# A nanobody against PhoP: mutations at the interface

The starting design was a 113-residue nanobody (VHH) modelled against the bacterial transcriptional regulator PhoP. None of these binders was made or assayed, so every structure and binding effect is a prediction.

Target sequence: MEVIARVKAQLRRCSEFNYNEKKHTETIVVGELKLDTNSCVIYKGDKPISITSIEYKLLLLLMGNPKKVFTKKQIFESVWNEPFYGDDNTIMVHISKLRDKIEEDSKNPVYLKTIRGLGYKFESKK

Starting nanobody: DVQLQASGGGSVQAGGSLRLSCVASQNVSSFFMIGWYRQVPGSQRERVALILGRYTIYAGSVEGRFTISRDNAKNSIYLQMNNLKPEDSAVYYCRAFDDDNYWGQGTQVTVSS

This is the structural model for those sequences.
């Protein structure tokens, strides 16, 4: 019951974006990616890509602080607002799903980089 | 249901200062993001300053002049606006986000040349 309610609430909250989608408001820009700071949408060039609430939070944190390396602990505690106990499987799942949405080749990311032994960062490379 | 109450707007001469307040009905640290947006009539709302946990994000146009801060004991955030310019004139809104979007009522800031 509790888990299902949390998933439904998360999906419902992201879908509220649809009534605001007619105008492209203030964005955070890294390369050709533009994150709408008012809603759960990221644009790749001119193409809107819908993202989940967790993905939106990850992108706000990472794209809002480009080139900064965030540790797994920093990401987890910021996005889930809970203490991090070293289980990084949850973070890795969401990073993988994000890469599938924003990278040209999710196996060779150019935006959402893993910094082995440290964490993740967001940057643009040519 | 989250309530956000913004206040502290007013009229000031260019170069002056104002301090905006936003009071939340719950602990301001419980939100993923809380902060300030502004809107000029006929334009879309734009980000001014956001708190994301221990991190902050400022719009380039206000960096170095505006400071966002948090007081958990008062369930409040503040925006200290220094060296105000006529282009800072707008309705300022506070926003909180943690799976849902919550917007406060706006407070008008008017900067005279």
């Amino acid at each position: 019951m509790e888990v299902i309610a949390r998933v439904k609430a998360q999906l419902r909250r992201c879908s509220e974006f649809n009534y605001n989608e007619k105008k492209h408001t203030e964005t955070i820009v890294v390369g050709e990616l533009k994150l709408d700071t008012n809603s759960c949408v990221i644009y790749k060039g001119d193409k809107p890509i819908s993202i989940t609430s967790i993905e939106y939070k990850l992108l706000l944190l990472l794209m809002g602080n480009p080139k900064k390396v965030f540790t797994k602990k920093q990401i987890f505690e910021s996005v889930w607002n809970e203490p991090f106990y070293g289980d990084d499987n949850t973070i890795m799942v969401h990073i993988s799903k994000l890469r599938d949405k924003i990278e040209e080749d999710s196996k060779n990311p150019v935006y959402l980089k893993t910094i082995r032994g440290l964490g993740y960062k967001f940057e643009s490379k040519k | 249901d989250v309530q956000l109450q913004a206040s502290g707007g007013g009229s000031v001469q260019a170069g002056g200062s104002l301090r905006l307040s936003c009071v939340a009905s719950q602990n301001v640290s419980s939100f993923f993001m809380i902060g300030w947006y502004r809107q000029v009539p006929g334009s879309q709302r734009e980000r001014v300053a956001l708190i994301l946990g221990r991190y902050t994000i400022y719009a380039g146009s206000v960096e170095g002049r505006f400071t966002i801060s948090r007081d958990n004991a008062k369930n409040s955030i503040y925006l200290q606006m220094n060296n105000l310019k006529p282009e800072d004139s707008a309705v300022y809104y506070c926003r909180a986000f943690d799976d849902d979007n919550y917007w406060g009522q706006g407070t008008q800031v008017t900067v005279s040349s």

Numbering runs sequentially along each chain, without an antibody scheme. Phe32 of CDR1 lay against PhoP Lys57, Leu60, Ser78 and Val79. In CDR2, Leu52 touched PhoP Leu60, while Tyr55 covered PhoP Leu61, Lys68 and Phe70 and hydrogen-bonded to Gln74. In CDR3, Phe97 rested on PhoP Tyr56 and Lys57, Asp98 and Asp99 paired with that lysine, and Asp100 paired with PhoP Arg13. The framework reached PhoP Thr25, Glu26 and Thr37.

All mutations were in the nanobody. Each mutant was built on and compared with the template, the best design up to that point.

## CDR2 and the neighbouring loops

Our model estimated that Y55W diminished binding. The mutant had no reliable pose, so its contacts could not be read. Tryptophan is bulkier than tyrosine and lacks its hydroxyl, and may have fitted poorly between PhoP Leu61, Lys68, Phe70 and Gln74.

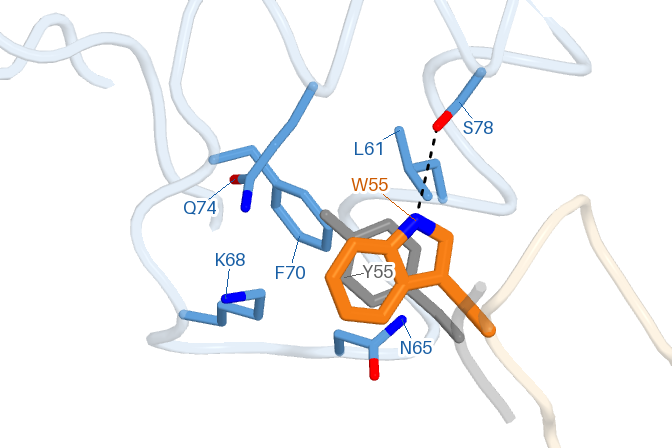
Y55W near PhoP Leu61, Lys68, Phe70 and Gln74, with the old side chain gray, the new one orange and target residues blue. Each close-up shows one of several predicted models, with close polar atoms joined by dashes; the text follows the consensus of the predictions, so the two can differ.

Predictions for L52I+I57T+R95K+D100L suggested far better binding, and this mutant became the template. Ile52 added PhoP Leu61 to the Leu60 contact, and Thr57 hydrogen-bonded to the backbone of PhoP Gly64, where isoleucine had only packed. Lys95 kept the bond to the PhoP Thr37 backbone and gained a salt bridge with Glu26. Leu100 lay against PhoP Arg13 in place of the old ion pair. The pose shifted, with Asn101 bonding to the backbone of PhoP Thr37 and Asn38 and framework Tyr37 losing its hydrogen bond. No single mutation could be credited.

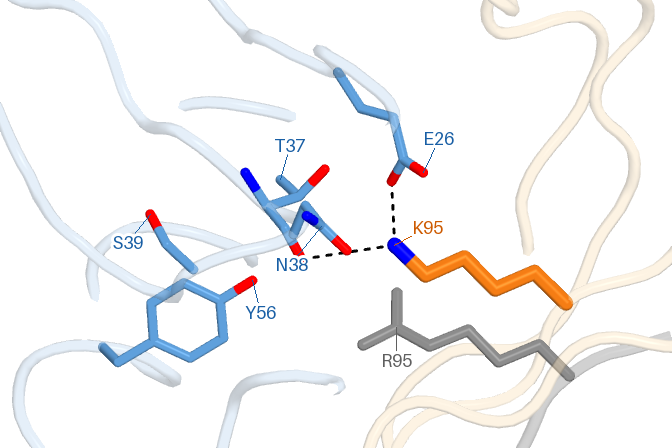
R95K beside PhoP Glu26, Thr37 and Asn38.

Against the new template, F32V+Y55T+K95R+D99E was computed to be far worse. It could not be placed with confidence. Shrinking two aromatic side chains probably removed much of the packing around PhoP Leu60 and Leu61, although the two charge-preserving swaps may also have mattered.

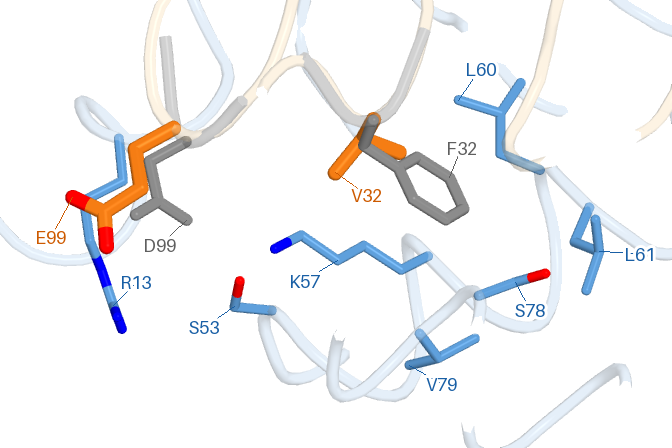
F32V and D99E, laid onto the template's pose, near PhoP Lys57, Leu60 and Val79.

The model estimated that G53S boosted binding, and the mutation was kept. Glycine at this CDR2 position had only grazed PhoP Ser78, whereas serine packed against it and formed a hydrogen bond. A small hydroxyl side chain seemed well matched to this nearby polar partner.

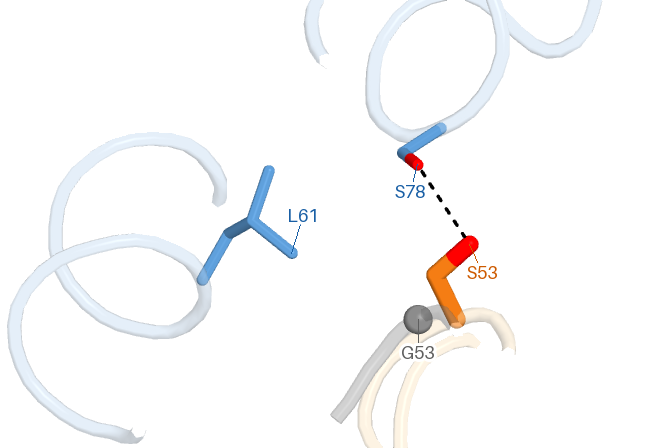
G53S with PhoP Ser78 and Leu61.

## CDR3 around PhoP Lys57, with the CDR2 patch

Calculations on D99G pointed to poorer binding. Glycine made no lasting contact where aspartate had paired with PhoP Lys57. The salt bridges of binder Asp98 and Lys95 went too, as did the contact of Phe32 with PhoP Val79, while Asn101 gained packing on PhoP Asn38. Asp99 may therefore have steadied the loop besides supplying charge.

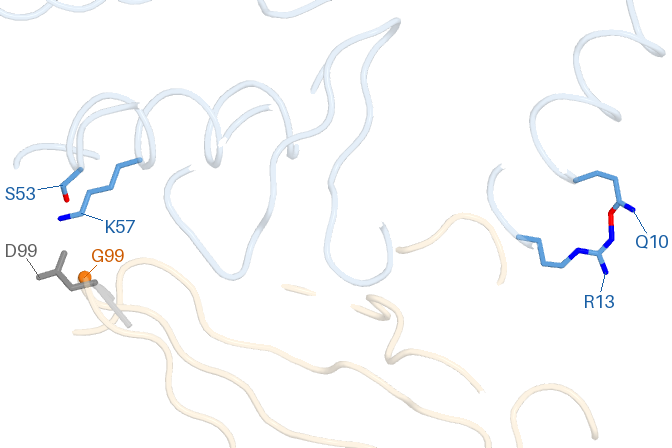
D99G near PhoP Ser53 and Lys57.

I52F+S53L+R54F+L100Y ranked far below the template in predicted binding. No dependable pose emerged. Three adjacent CDR2 residues had become bulkier or more hydrophobic, which could have crowded PhoP Leu60 and Leu61, and leucine could not replace the hydrogen bond to PhoP Ser78. The effect of tyrosine at position 100, where leucine had touched PhoP Ala9, could not be separated.

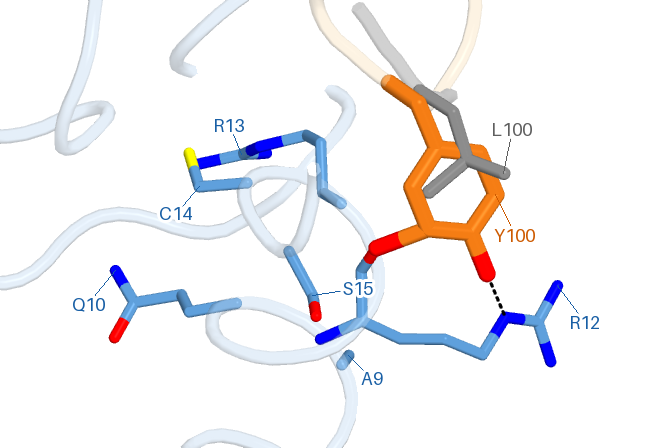
L100Y near PhoP Ala9, Arg12 and Arg13.

Our model estimated that F97L sharply reduced binding. Phenylalanine had spanned PhoP Cys40, Tyr56 and Lys57, but leucine reached only Tyr56. Binder Asp98 also lost its salt bridge, and a new contact between framework Arg45 and PhoP His24 did not compensate. The site appeared to need the broad ring, as hydrophobicity alone was not enough.

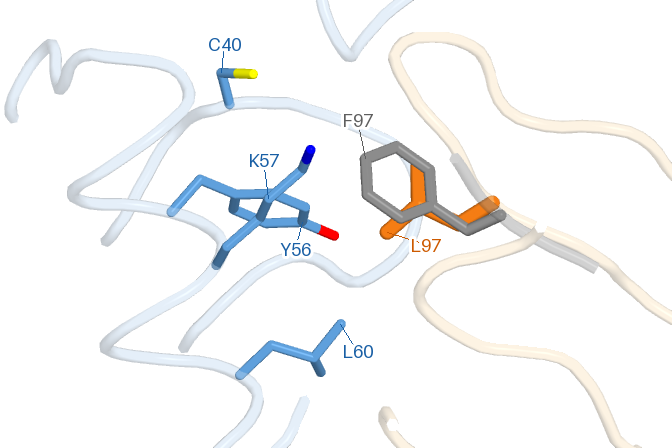
F97L against PhoP Cys40, Tyr56 and Lys57.

Modelling Y55P+N101H suggested much poorer binding. The complex had no trustworthy arrangement. Proline removed the CDR2 ring that had covered PhoP Leu61 and Phe70, and histidine replaced the amide bonded to the backbone of PhoP Thr37 and Asn38. Either could have been responsible.

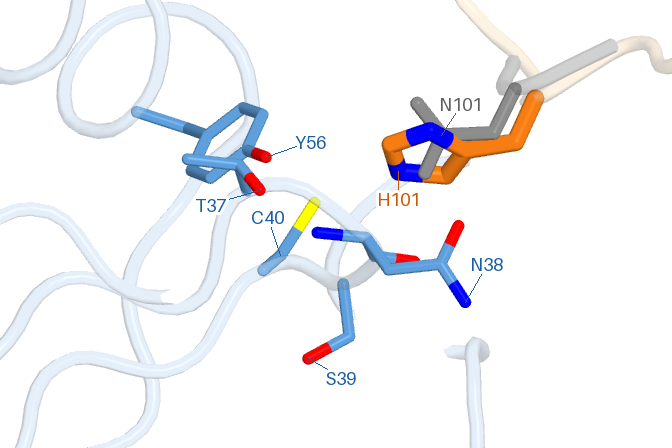
N101H beside PhoP Thr37 and Asn38.

Relative to the template, F97M+D99T was predicted to be far worse. Methionine, like leucine, touched only PhoP Tyr56, and threonine merely brushed the target instead of pairing with Lys57. Binder Phe32, Gln44 and Lys95 each lost a contact as well. The result agreed with the single mutants at both positions.

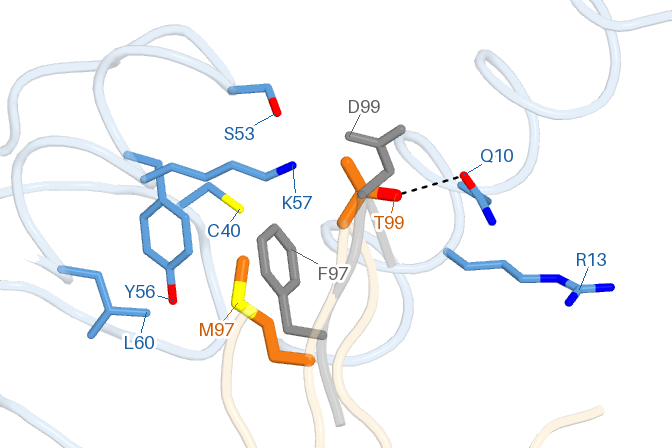
F97M and D99T near PhoP Cys40, Ser53, Tyr56 and Lys57.

## CDR1 and CDR2 along PhoP Leu60, with CDR3

The model estimated that F32N+Y102Q greatly weakened binding. Its pose was unresolved. Phe32 had covered PhoP Lys57, Leu60 and Val79, while Tyr102 in CDR3 had scarcely reached PhoP Arg12. Putting a small amide on that largely nonpolar patch was thus the likelier cause, though it was not tested alone.

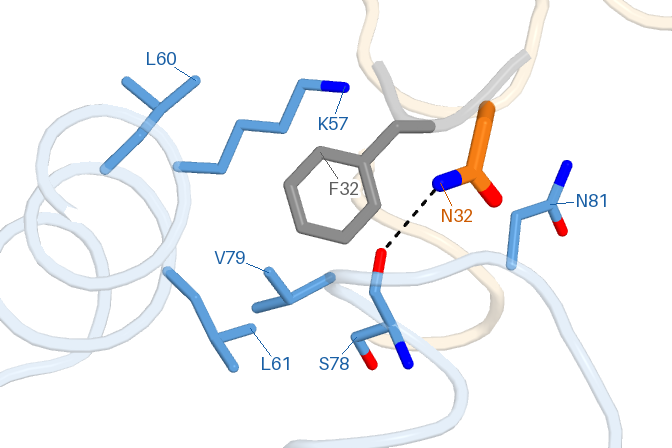
F32N near PhoP Lys57, Leu60 and Val79.

Predictions for I34V+T56P suggested better binding, and both mutations entered the template. Their contacts did not explain the gain. Position 34 in CDR1 had no steady target contact with either side chain, and position 56 in CDR2 only skimmed PhoP Asn65 before and after. An effect on loop shape or rigidity was possible.

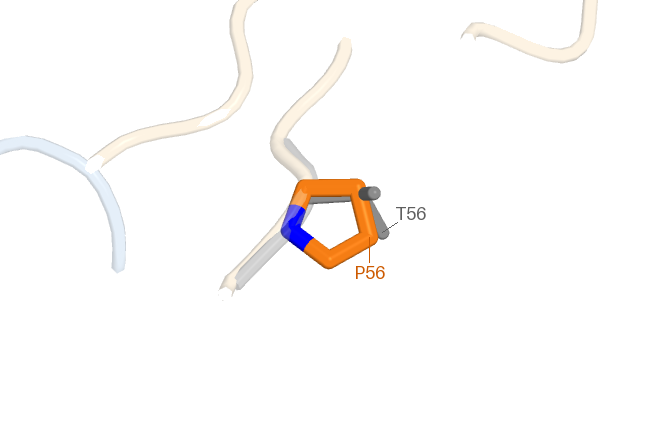
T56P, with no target residue close enough to be drawn.

I52P+F97Y+D99Q+L100I came out far worse than this template in the calculations. It gave no credible pose. Proline may have distorted CDR2, and glutamine removed a charge facing PhoP Lys57. Tyrosine added a hydroxyl to a ring that by then also touched PhoP Cys14, and isoleucine reshaped a contact with PhoP Leu11. Their shares of the loss were unknown.

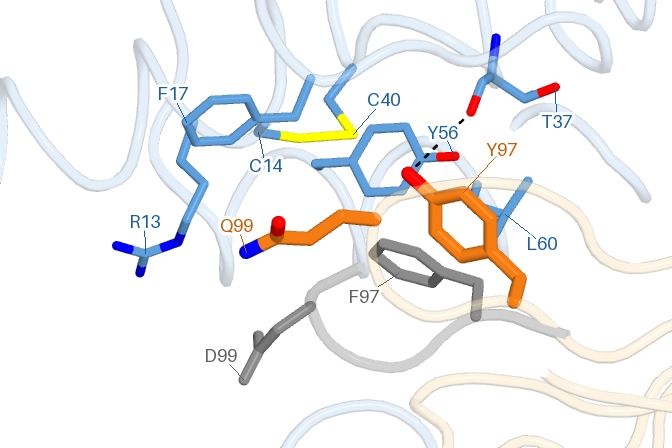
F97Y and D99Q near PhoP Cys14, Cys40 and Tyr56.

Our model estimated that I52L+T57I+K95R+L100D, which restored four starting residues, strongly diminished binding. Leu52 lost PhoP Gly64, Ile57 could not hydrogen-bond to that glycine, and Arg95 lacked the salt bridge with PhoP Glu26. The pose shifted, and Asn101 lost its bond to PhoP Thr37. Asp100 regained PhoP Arg13 and framework Arg47 paired with Glu26, but these ion pairs evidently did not make up the difference.

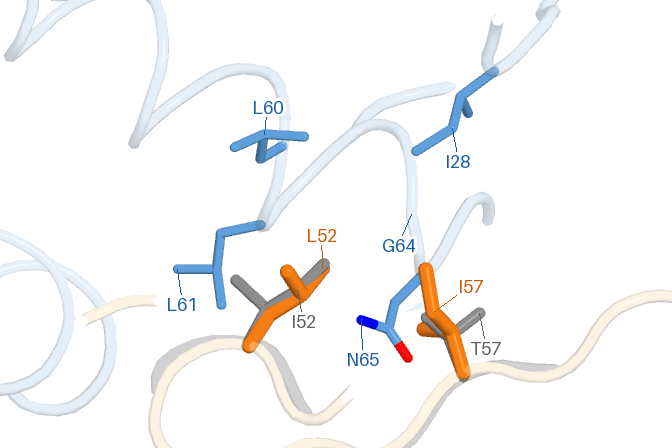
I52L and T57I along PhoP Leu60, Leu61 and Gly64.

## The aromatic and acidic residues facing PhoP Tyr56 and Lys57

Modelling F32D+F97V+D99E+L100Q suggested far poorer binding. No convincing pose was found. Both rings flanking PhoP Lys57 were gone, and polar groups replaced the side chains that had packed on PhoP Leu60 and Leu11. Keeping a negative charge at position 99 did not rescue the mutant.

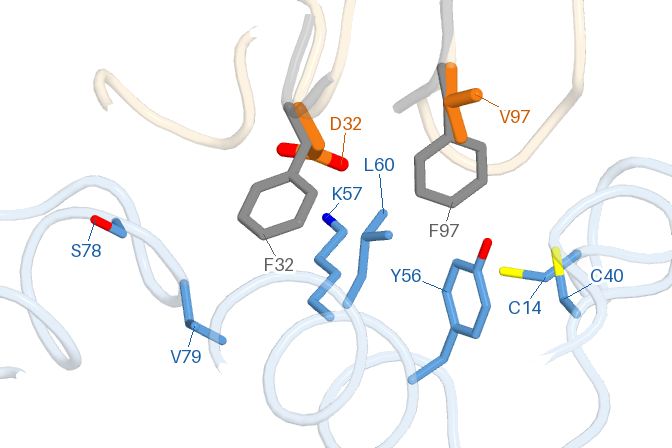
F32D and F97V, laid onto the template's pose, near PhoP Tyr56, Lys57, Leu60 and Val79.

Against the template, M33E+D98N+D99L+N101A was computed to be far worse. Glu33 in CDR1 still touched PhoP Leu60, but brought a charge to a nonpolar surface. Asn98 kept only a hydrogen bond to PhoP Lys57, Leu99 hardly met the target, and Ala101 lost the backbone bonds to PhoP Thr37 and Asn38. Binder Lys95 also lost its salt bridge, so much of the polar network of CDR3 had gone.

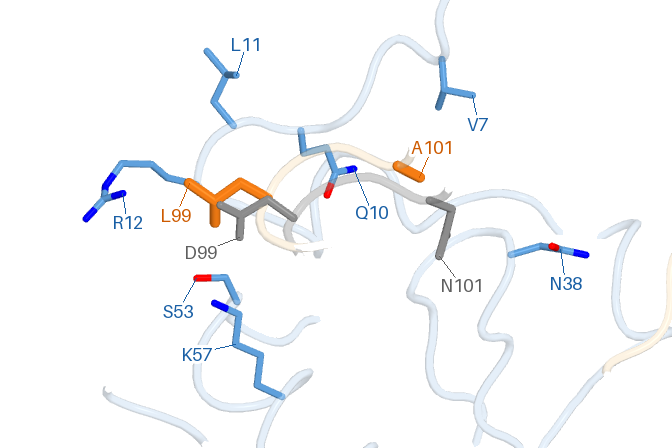
D99L and N101A near PhoP Asn38, Ser53 and Lys57.

The model estimated that I52V+F97E+D98R+D99H reduced binding. Val52 kept PhoP Leu60 and Leu61 but lost Gly64. Glu97 touched and hydrogen-bonded to PhoP Tyr56 alone, and neither Arg98 nor His99 held a contact. The pose shifted, bringing binder Arg47 onto PhoP Ile28 and the Pro56 backbone into a bond with PhoP Asn65. That rearrangement might explain why the predicted loss was milder than for F97L.

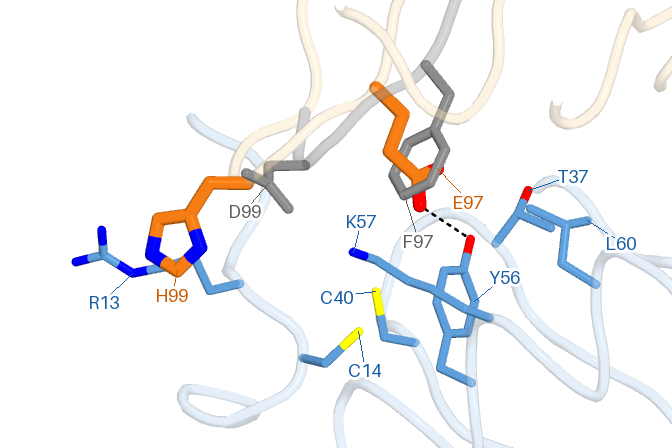
F97E and D99H near PhoP Cys40, Tyr56 and Lys57.

## The interface as a whole

The best design carried I34V+L52I+G53S+T56P+I57T+R95K+D100L. It had a confidently modelled interface and far better predicted binding than the start.

Final nanobody: DVQLQASGGGSVQAGGSLRLSCVASQNVSSFFMVGWYRQVPGSQRERVALIISRYPTYAGSVEGRFTISRDNAKNSIYLQMNNLKPEDSAVYYCKAFDDLNYWGQGTQVTVSS

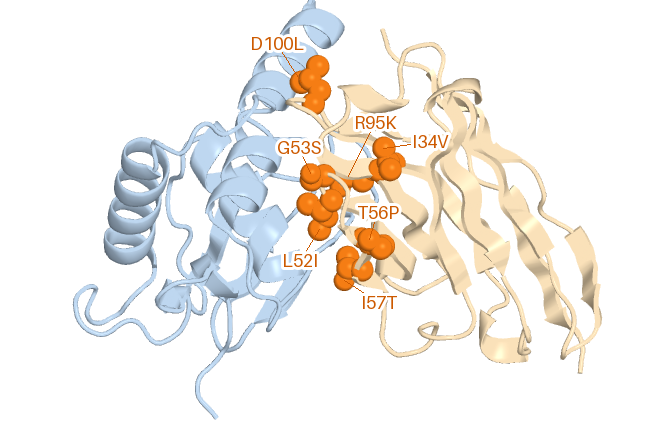
The final complex, with PhoP pale blue, the nanobody pale orange and side chains that differ from the start as orange spheres.

The predictions favor three aromatic anchors on the binder: Phe32 over PhoP Leu60 and Val79, Tyr55 over PhoP Leu61 and Phe70, and Phe97 between PhoP Cys40, Tyr56 and Lys57. They also favor aspartate at position 99 facing PhoP Lys57, probably supported by Asp98, and a small hydrogen-bonding serine at position 53 facing PhoP Ser78. Single mutants supported the choices at positions 53, 55, 97 and 99.

Other preferences were seen only in combination. These were a branched hydrophobic Ile52 on PhoP Leu60 and Leu61, the Thr57 hydroxyl at PhoP Gly64, a positive Lys95 at PhoP Glu26, and a nonpolar Leu100 near PhoP Leu11. Val34 and Pro56 also helped as a pair, and the Asn101 amide was changed only alongside other residues. The predictions argue against shrinking the aromatic anchors, enlarging Tyr55 to tryptophan, crowding CDR2, or stripping the acidic side chains from around PhoP Lys57.